Interviewer: The target is a glutathione S-transferase from Sphingomonadales: MTHHLKLFHAYTACTRVTLTALEHVGAVYDDELLDMARGEHRAPEFLAVNSQGKVPSLLVDGALLTENGAILRWLDSEYPKAGLFPRTVSDIEYARQTGDLFWLSSGWHPYARAVKVPSLWTTGDIAPVRERGTQLVTGVVRQLEQRLAGQDWWYGSDWSIIDTYLWWACVNAEIGGFDLSAFGGIADWRARNEAHPSLVRALAREQAALQRKRSEYA

The starting binder is a nanobody: AVQLQASGGGFVQPGGSLRLSCAASGFTDNNYADNWFRQAPGKEREFVSEILPVGVFPYYADSVKGRFTISRDNSKNTVYLQMNSLRAEDTATYYCAKIAIVGESDGNHNYWGQGTQVTVSS

The two are predicted to dock like this:
């Protein structure tokens, strides 16, 4: 019994993590890329799907599921052999993994947003907001370097979707001008993420949707 | 006042090369992807290539993959399109554009340069 899945996503958004998870578990799904710059996330058609006007929005047999953390956990439960998260041997390990999802959504993501889109936080001068965002991102990237000392991935020797989420947060800040090259301790891990088959397929899916959207600008 | 100035077009034989440049001025943030589009007479404008801010994730229409390379010189705020192995069907007016990536700015505008003509004929 397979679900009918449809993902609403946006170019360069955290939906890259959602796409990677869907590709990794081998899900069959439809996707629709929203043009955020044209306000499609605020159009009546999309607000009827998700009144918050946000992505990711995953329809599961027509029922809306939002937030990467929730979507990733749901996919892990529906595709347990795919290994989106490491198997845990205790409730505290499970809680720590869940805490990392919250840290990504409440820390990493907002910090990277302050670098990339500082105008979300101020109607005035954006330079001070970007400076503070840079300080905050620097702090979490140094923690990532420290965690990766002596291991290939965030949880150890095996990849998990958390590595994709961390990768996305880093790249999101880089698009805004953050200098990732200053952090040599993540370089191999970044290259491993970018070569990961599930991320490669996710980015190809995003690019195909984008090409269709760009053709509409003609 | 933002401006995009495309240059570098010209006449070239099939199999030849050209390098287009797009100099940008007046932009105060990095909320735009740099794009090249082209339009042949009587045809719809079509996507050619895109690169994200700071020069990451170059991406190409299938018709130009392996022949065209997009790049960016961040210090000059200039985007380039290196066009190799040119064909007659590449004949078009080429437009650079800045396409908004985030819709939270008050001006959800895409910005277009004036075109530069590329003609490939023997």
């Amino acid at each position: 019994m397979t679900h009918h899945l449809k993902l609403f996503h946006a170019y360069t958004a955290c939906t890259r993590v959602t796409l990677t998870a869907l590709e990794h578990v081998g899900a069959v799904y439809d996707d629709e890329l929203l043009d955020m710059a044209r306000g499609e996330h605020r159009a009546p058609e999309f607000l009827a799907v998700n009144s918050q006007g946000k992505v990711p929005s995953l329809l599961v047999d027509g029922a809306l599921l939002t937030e990467n953390g929730a979507i990733l956990r749901w996919l892990d439960s529906e595709y347990p052999k795919a290994g989106l998260f490491p198997r845990t041997v205790s409730d505290i390990e499970y809680a720590r993994q869940t805490g990392d999802l919250f840290w990504l959504s409440s820390g990493w993501h907002p910090y990277a947003r302050a670098v990339k889109v500082p105008s979300l936080w101020t109607t005035g001068d954006i330079a001070p907001v970007r400076e503070r965002g840079t300080q905050l991102v620097t702090g979490v990237v140094r923690q990532l370097e420290q965690r990766l000392a002596g291991q290939d991935w965030w949880y150890g020797s095996d990849w998990s979707i958390i590595d994709t989420y961390l990768w996305w947060a880093c790249v999101n800040a880089e698009i805004g001008g953050f200098d990732l090259s200053a952090f040599g301790g993540i370089a191999d891990w970044r290259a491993r993420n970018e070569a990961h088959p599930s991320l490669v397929r996710a980015l190809a899916r995003e690019q195909a949707a984008l090409q269709r959207k760009r053709s509409e600008y003609a | 006042a933002v401006q995009l100035q495309a240059s570098g077009g010209g006449f070239v034989q099939p199999g030849g090369s050209l390098r287009l440049s797009c100099a940008a001025s007046g932009f105060t943030d990095n909320n735009y992807a740099d794009n090249w589009f082209r339009q042949a007479p009587g045809k719809e404008r079509e996507f050619v290539s895109e690169i994200l801010p700071v020069g990451v994730f170059p991406y190409y229409a299938d018709s130009v993959k392996g022949r065209f390379t997009i790049s960016r010189d961040n210090s000059k705020n200039t985007v380039y399109l290196q066009m190799n192995s040119l064909r007659a069907e590449d004949t078009a007016t080429y437009y650079c554009a800045k396409i908004a990536i985030v819709g939270e700015s008050d001006g959800n505008h895409n910005y277009w340069g004036q075109g530069t003509q590329v003609t490939v004929s023997s």

Where do they meet?

Designer: On a mostly helical surface. Numbering runs sequentially along each chain, without an antibody scheme. The binder's CDR2 loop covers target Tyr11, Thr12 and Ile175, with Glu50 forming a salt bridge to target Arg214. CDR3 reaches target Val117 and, alongside the framework, Arg214 and Tyr217. All structures and binding effects here are computed, not measured.

Interviewer: Would Ala33Glu/Glu50Gln bind any differently from the starting design?

Designer: No, essentially no differently, by prediction. Gln50 gives up the salt bridge to target Arg214 but hydrogen-bonds to target Tyr11 and Gln207. As the pose shifts, Glu33 in CDR1 takes over the bridge, so one acid may stand in for the other. The start remains the baseline, the best design so far, on which each mutant is built.

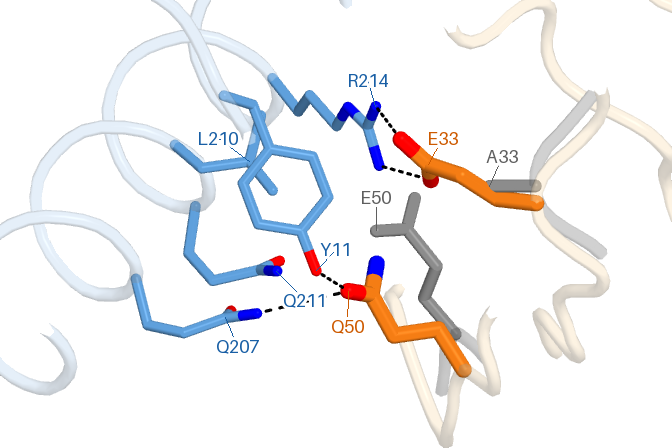
Ala33Glu/Glu50Gln near target Tyr11, Gln207 and Arg214, with old side chains gray, new ones orange and target residues blue. Each close-up shows one of several predicted models, with close polar atoms joined by dashes; the text goes by what most predictions agree on, which may be fewer bonds.

Interviewer: In which direction does Asn35Tyr/Pro53Met push binding?

Designer: Downward, in the prediction. In the baseline, Asn35 in CDR1 grazes target Arg214, and Pro53 in CDR2 rests on target Ile175. The mutant has no reliable placement, so crowding by tyrosine and loss of proline's rigidity are only possibilities.

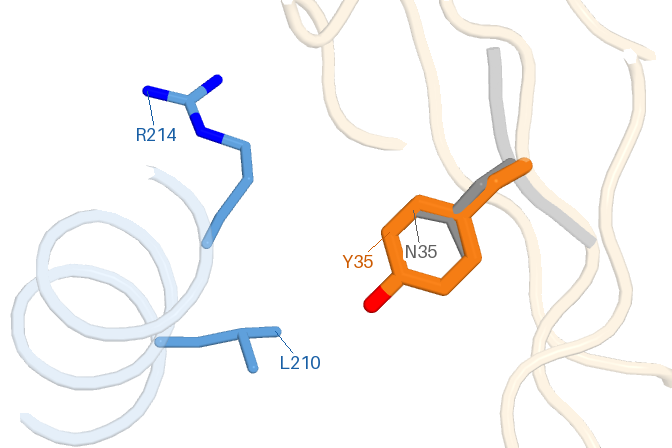
Asn35Tyr beside target Leu210 and Arg214.

Interviewer: With Leu52Phe/Val102Tyr, does the binder become less sticky?

Designer: Yes, it is predicted to be less sticky. Leu52 in CDR2 sits against target Tyr11, Thr12 and Ile175, and Val102 in CDR3 against target Val117. Aromatic rings may be too bulky at either spot, but the mutant's pose is too uncertain to tell.

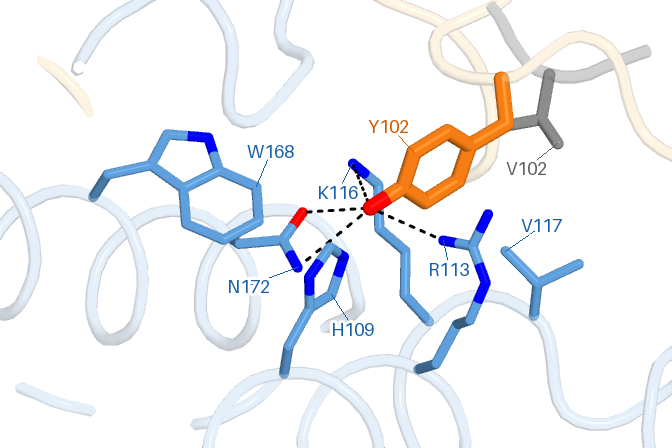
Val102Tyr among target Arg113, Lys116, Val117 and Trp168.

Interviewer: Consider Asn31Tyr/Asn35Gln. Does it raise, lower or preserve binding?

Designer: It lowers predicted binding. Both CDR1 asparagines make only glancing contact, Asn31 with target Lys116 and Val117, and Asn35 with target Arg214. No dependable complex emerges, and those faint contacts don't explain the loss.

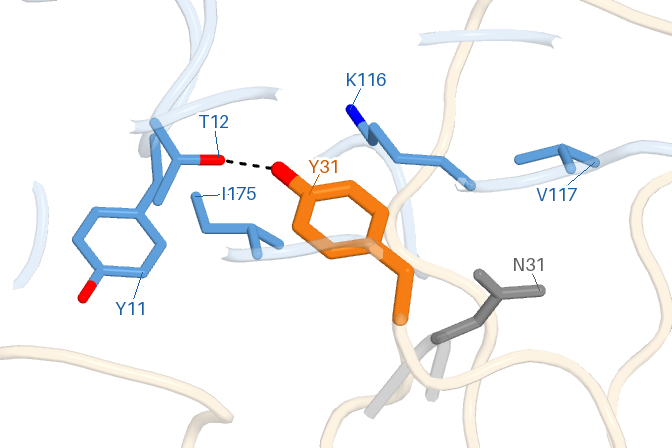
Asn31Tyr near target Tyr11, Lys116 and Val117.

Interviewer: How would you characterise the effect of Val54Phe/Ala100Arg?

Designer: Very favourable: predicted binding improves greatly, and this becomes the baseline. In CDR2, Val54 only skims the target, whereas Phe54 lies over target Ile175, Gly176 and Gly177. Glycines leave backbone exposed, which can suit a flat ring. In CDR3, Arg100 settles against target Ala37, which alanine scarcely reaches. The pose also shifts, with binder Asn35 gaining a hydrogen bond to target Arg214 as framework Phe37 leaves it. Neither change can be credited alone.

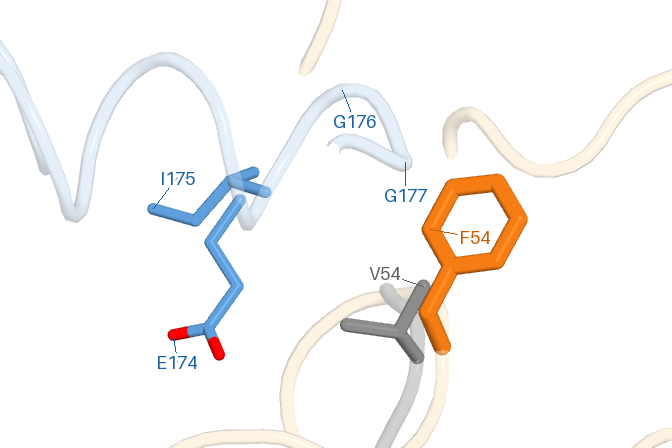
Val54Phe beside target Glu174, Ile175, Gly176 and Gly177.

Interviewer: Would Leu52Tyr/Ile101Gln bind any differently from this baseline?

Designer: Yes, it is expected to bind far more weakly. Leu52 and CDR3's Ile101 both press against target Tyr11, and Leu52 also meets target Ile175. Polar groups may spoil this hydrophobic cluster, though there is no trustworthy pose to confirm it.

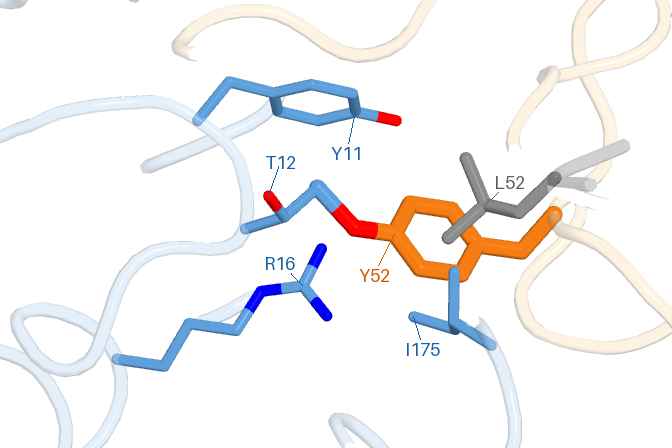
Leu52Tyr near target Tyr11, Thr12, Arg16 and Ile175.

Interviewer: Which way does Leu52Tyr/Gly103Leu move binding?

Designer: Steeply downward, as modelled, with no settled pose. Gly103 in CDR3 only brushes target Ala37 and Val117, but leucine could restrict the loop. Leu52Tyr is shared with the previous mutant, which casts suspicion on it without isolating it.

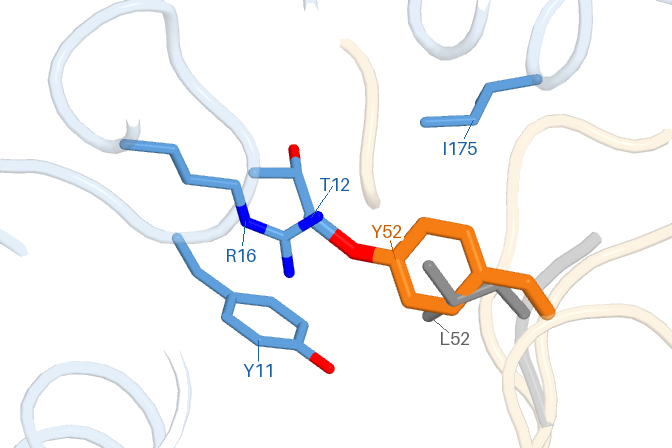
Leu52Tyr in this mutant, with target Tyr11, Thr12, Arg16 and Ile175.

Interviewer: Does Phe54Asp/Tyr59Val make the binder less sticky?

Designer: Yes, far less, by prediction. CDR2 loses the Phe54 ring over target Ile175 to Gly177 and the Tyr59 ring against target Gln207. Lost packing is a plausible cause, as is putting an acid near target Glu174, but the mutant cannot be placed with confidence.

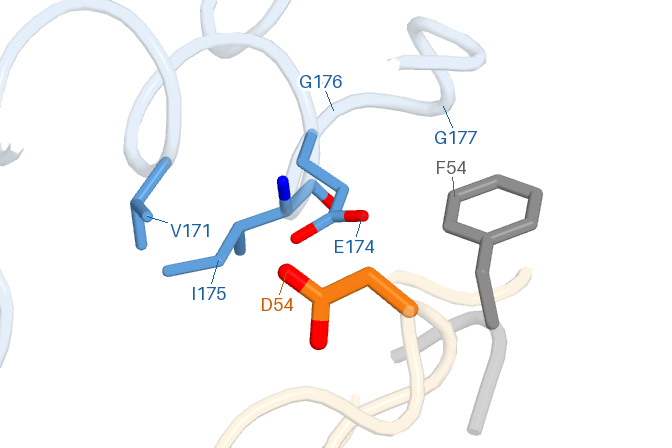
Phe54Asp laid onto the baseline's pose, near target Glu174, Ile175 and Gly177.

Interviewer: Take Glu104Ala. Does it raise, lower or preserve binding?

Designer: It lowers computed binding sharply. In the baseline, Glu104 in CDR3 lies against target Ala37 and Gly39 and forms a salt bridge with target Arg42. Alanine, short and uncharged, just grazes target Met36 and Ala37. Binder Ser105 also loses its backbone hydrogen bond to target Ala37, and binder His109 its hold on target Arg38. The glutamate seems to anchor this stretch of loop.

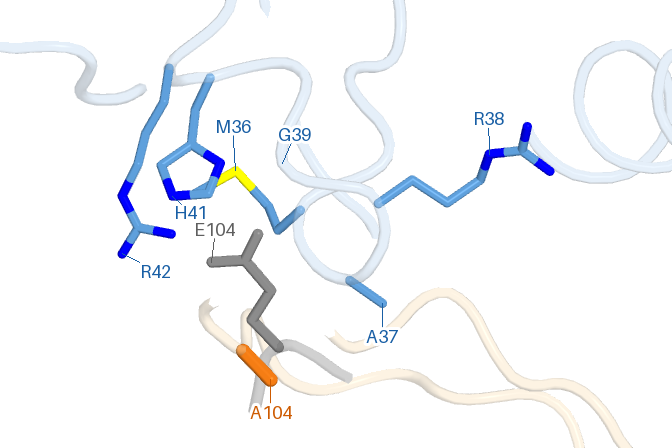
Glu104Ala near target Met36, Ala37, Gly39 and Arg42.

Interviewer: Characterise the effect of Asn35Leu on binding.

Designer: Favourable: modelled binding improves, and Leu35 joins the baseline. The contacts don't explain why. Asparagine's hydrogen bond to target Arg214 gives way to a faint touch, and the hydrogen bonds from binder Ser105 to target Ala37 and binder His109 to target Arg38 disappear. Those two bonds also vanish with Glu104Ala, so their loss alone probably doesn't account for that mutant's drop.

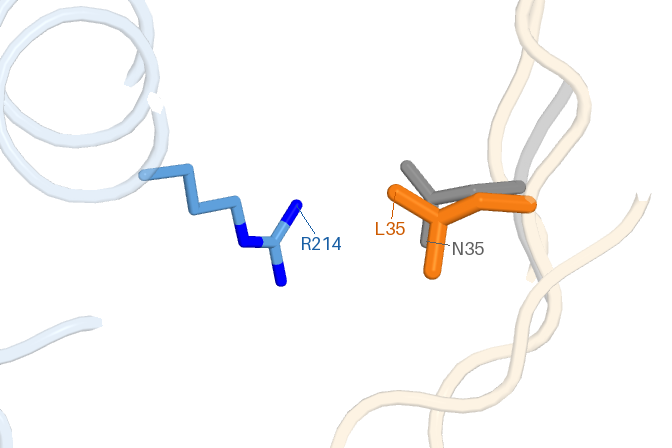
Asn35Leu beside target Arg214.

Interviewer: Would Phe54Leu/Glu104Asp leave the binder binding any differently?

Designer: Yes, far more weakly, in the prediction. Leu54 keeps target Gly177 but lets go of Ile175 and Gly176. Asp104 loses the bridge to target Arg42, instead meeting target Val117 and Leu120 and hydrogen-bonding to target Ser119. Both changes keep the general chemistry, so reach and shape appear to matter, though their shares can't be separated.

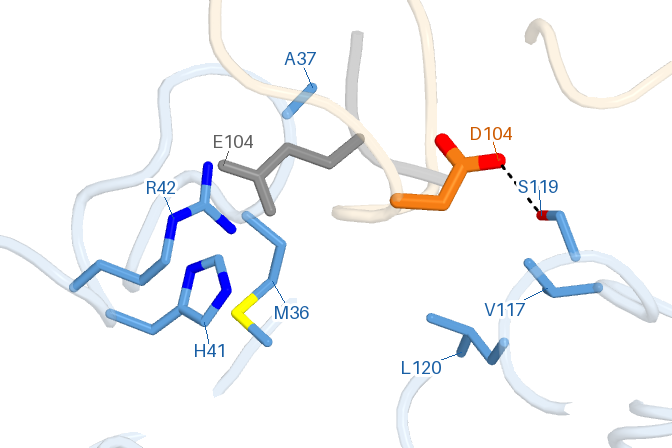
Glu104Asp with target Arg42, Val117, Ser119 and Leu120.

Interviewer: In which direction does Ile101Leu push binding?

Designer: Far downward, as computed. Ile101 leans on target Tyr11, while Leu101 meets target Thr12 instead. The pose shifts, binder Glu50 and Leu52 stop packing against target Tyr11, and Glu50 loses its bridge to target Arg214. Merely moving a side chain's branch point seems to unsettle the core of the interface.

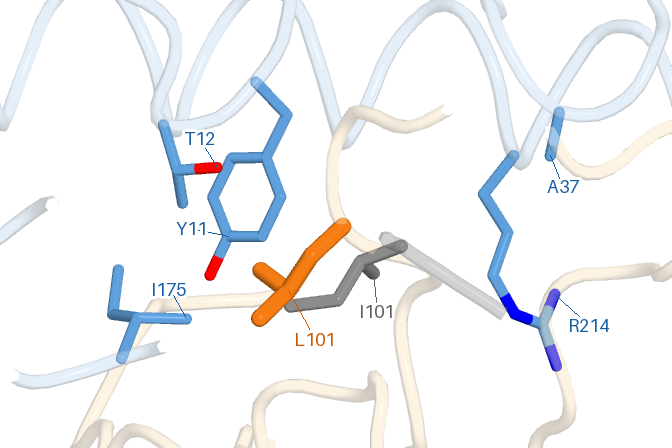
Ile101Leu near target Tyr11, Thr12 and Arg214.

Interviewer: With Ile99Glu/Asn110Val, does the binder become less sticky?

Designer: No, it is predicted to become stickier, and both CDR3 changes enter the baseline. Where Ile99 simply rests against target Arg214, Glu99 forms a salt bridge with it, and also contacts and hydrogen-bonds to target Tyr217. Val110 packs against that tyrosine, which Asn110 hardly reaches. Binder Leu35 and Phe37 close in on target Arg214, and Ser105 regains its backbone bond to target Ala37 as binder His109 leaves that residue. Charge pairing and nonpolar packing could each contribute.

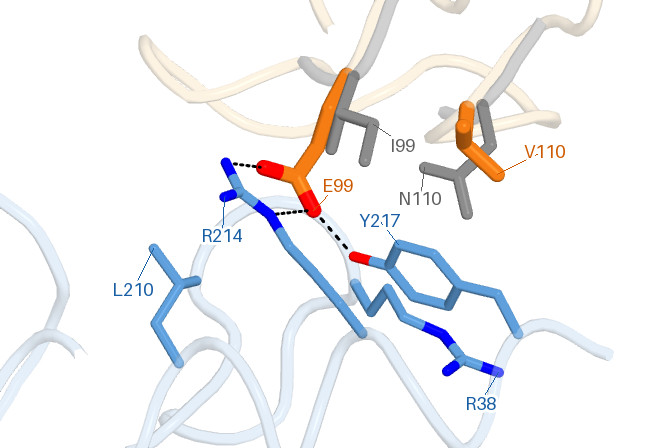
Ile99Glu/Asn110Val near target Arg38, Arg214 and Tyr217.

Interviewer: Consider Leu52Lys. Is binding raised, lowered or preserved?

Designer: Greatly lowered, by prediction. Leu52 nestles against target Tyr11 and Ile175, and the mutant finds no convincing pose. Lysine would probably bury a charge in a spot shaped for leucine.

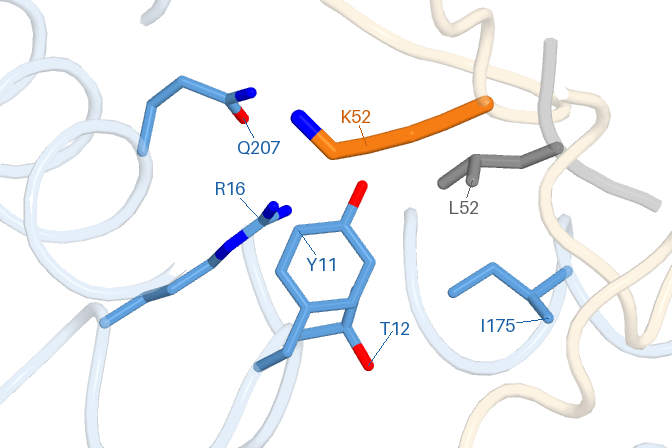
Leu52Lys among target Tyr11, Arg16 and Ile175.

Interviewer: What is the effect of Ile101Tyr/His109Met?

Designer: Very unfavourable: predicted binding suffers badly. In the baseline, Ile101 meets target Tyr11, while His109 in CDR3 contacts target Arg38 and hydrogen-bonds to target Tyr217. Tyrosine may crowd the first site and methionine forfeit the bond, but the mutant's placement is too doubtful to say.

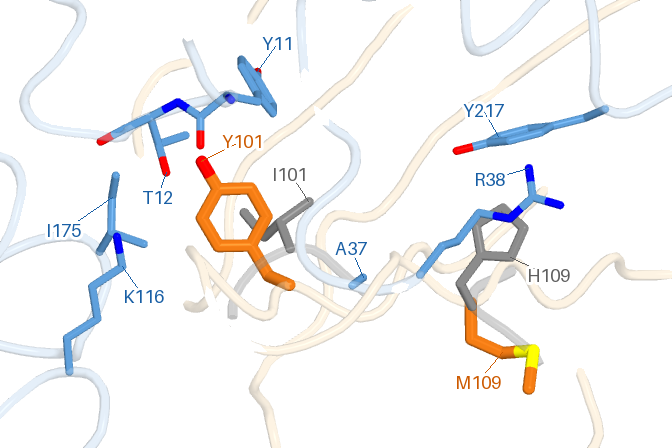
Ile101Tyr/His109Met laid onto the baseline's pose, near target Tyr11, Arg38 and Tyr217.

Interviewer: Would Ile101Arg/Gly103Leu bind any differently from the baseline?

Designer: Yes, far more weakly, as modelled. A long, charged side chain replaces the isoleucine against target Tyr11, and bulk is added where Gly103 skims target Ala37. No reliable pose results. Either change could be responsible, although even leucine is poorly tolerated at 101.

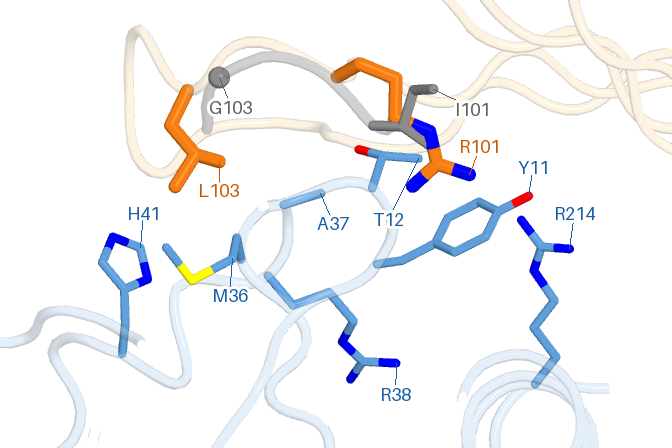
Ile101Arg/Gly103Leu near target Tyr11, Met36 and Ala37.

Interviewer: Which way does His109Tyr push binding?

Designer: Nowhere; predicted binding stays about level, and the baseline keeps histidine. Tyr109 still lies against target Arg38 and Tyr217, with its hydrogen bond going to Arg38 instead of Tyr217. Binder Glu50 gains one to target Gln207. Either polar ring appears to serve at 109.

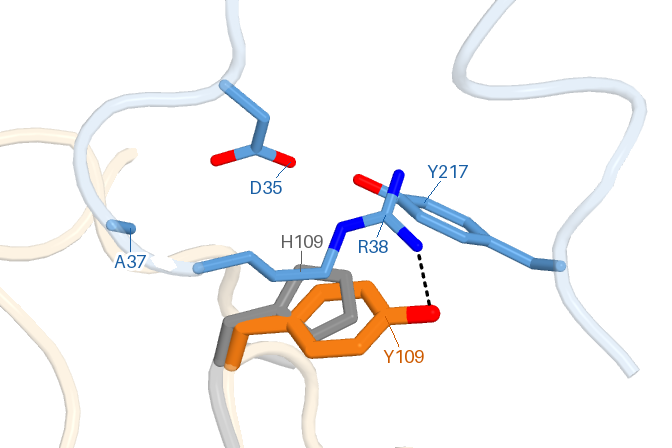
His109Tyr beside target Arg38 and Tyr217.

Interviewer: Does Leu52Ile make the binder less sticky?

Designer: Yes, it is expected to be far less sticky. Leucine fits against target Tyr11 and Ile175, yet its isomer yields no credible pose. Isoleucine is similarly hydrophobic but branches nearer the backbone, which suggests that this position depends on shape.

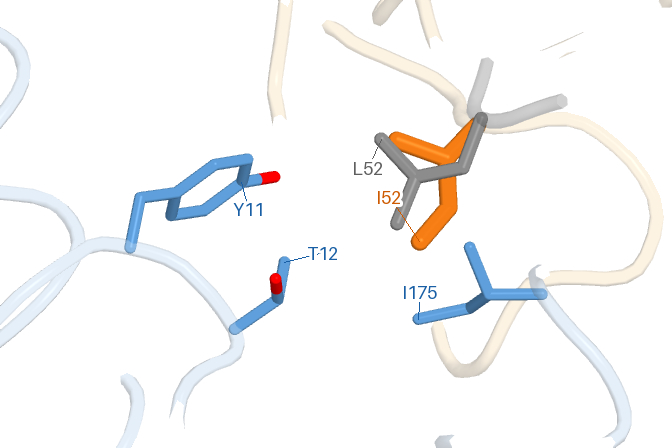
Leu52Ile near target Tyr11, Thr12 and Ile175.

Interviewer: Which design ranks highest overall?

Designer: The one carrying Asn35Leu/Val54Phe/Ile99Glu/Ala100Arg/Asn110Val. It is predicted to bind far better than the start, with a confidently modelled interface. Its sequence is: AVQLQASGGGFVQPGGSLRLSCAASGFTDNNYADLWFRQAPGKEREFVSEILPFGVFPYYADSVKGRFTISRDNSKNTVYLQMNSLRAEDTATYYCAKERIVGESDGNHVYWGQGTQVTVSS

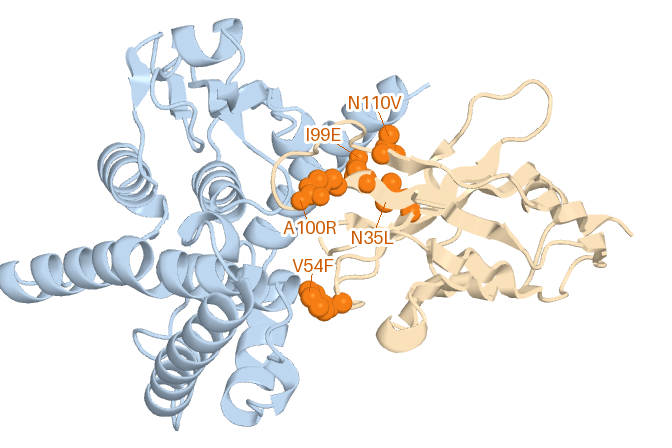
The whole final complex, with the target pale blue, the binder pale orange and side chains that differ from the start as orange spheres.

Interviewer: So what does this target want from a binder?

Designer: The predictions favour a closely fitted hydrophobic centre, with binder Leu52 against target Tyr11 and Ile175, and Ile101 against the same tyrosine. Beside it, they favour a ring at 54 over target Ile175 to Gly177, though Phe54's gain is shared with Arg100.

Around that centre, they favour acids facing the target's arginines: Glu104 for Arg42, and Glu50 and Glu99 for Arg214, with nonpolar Leu35 alongside. Target Tyr217 suits Glu99 and Val110, judged as a pair, and either histidine or tyrosine at binder position 109.

They argue against shortening Glu104, stripping the rings from CDR2, and putting bulk or charge at 52 or 101. At those two positions, even exchanging leucine and isoleucine carries a large predicted cost.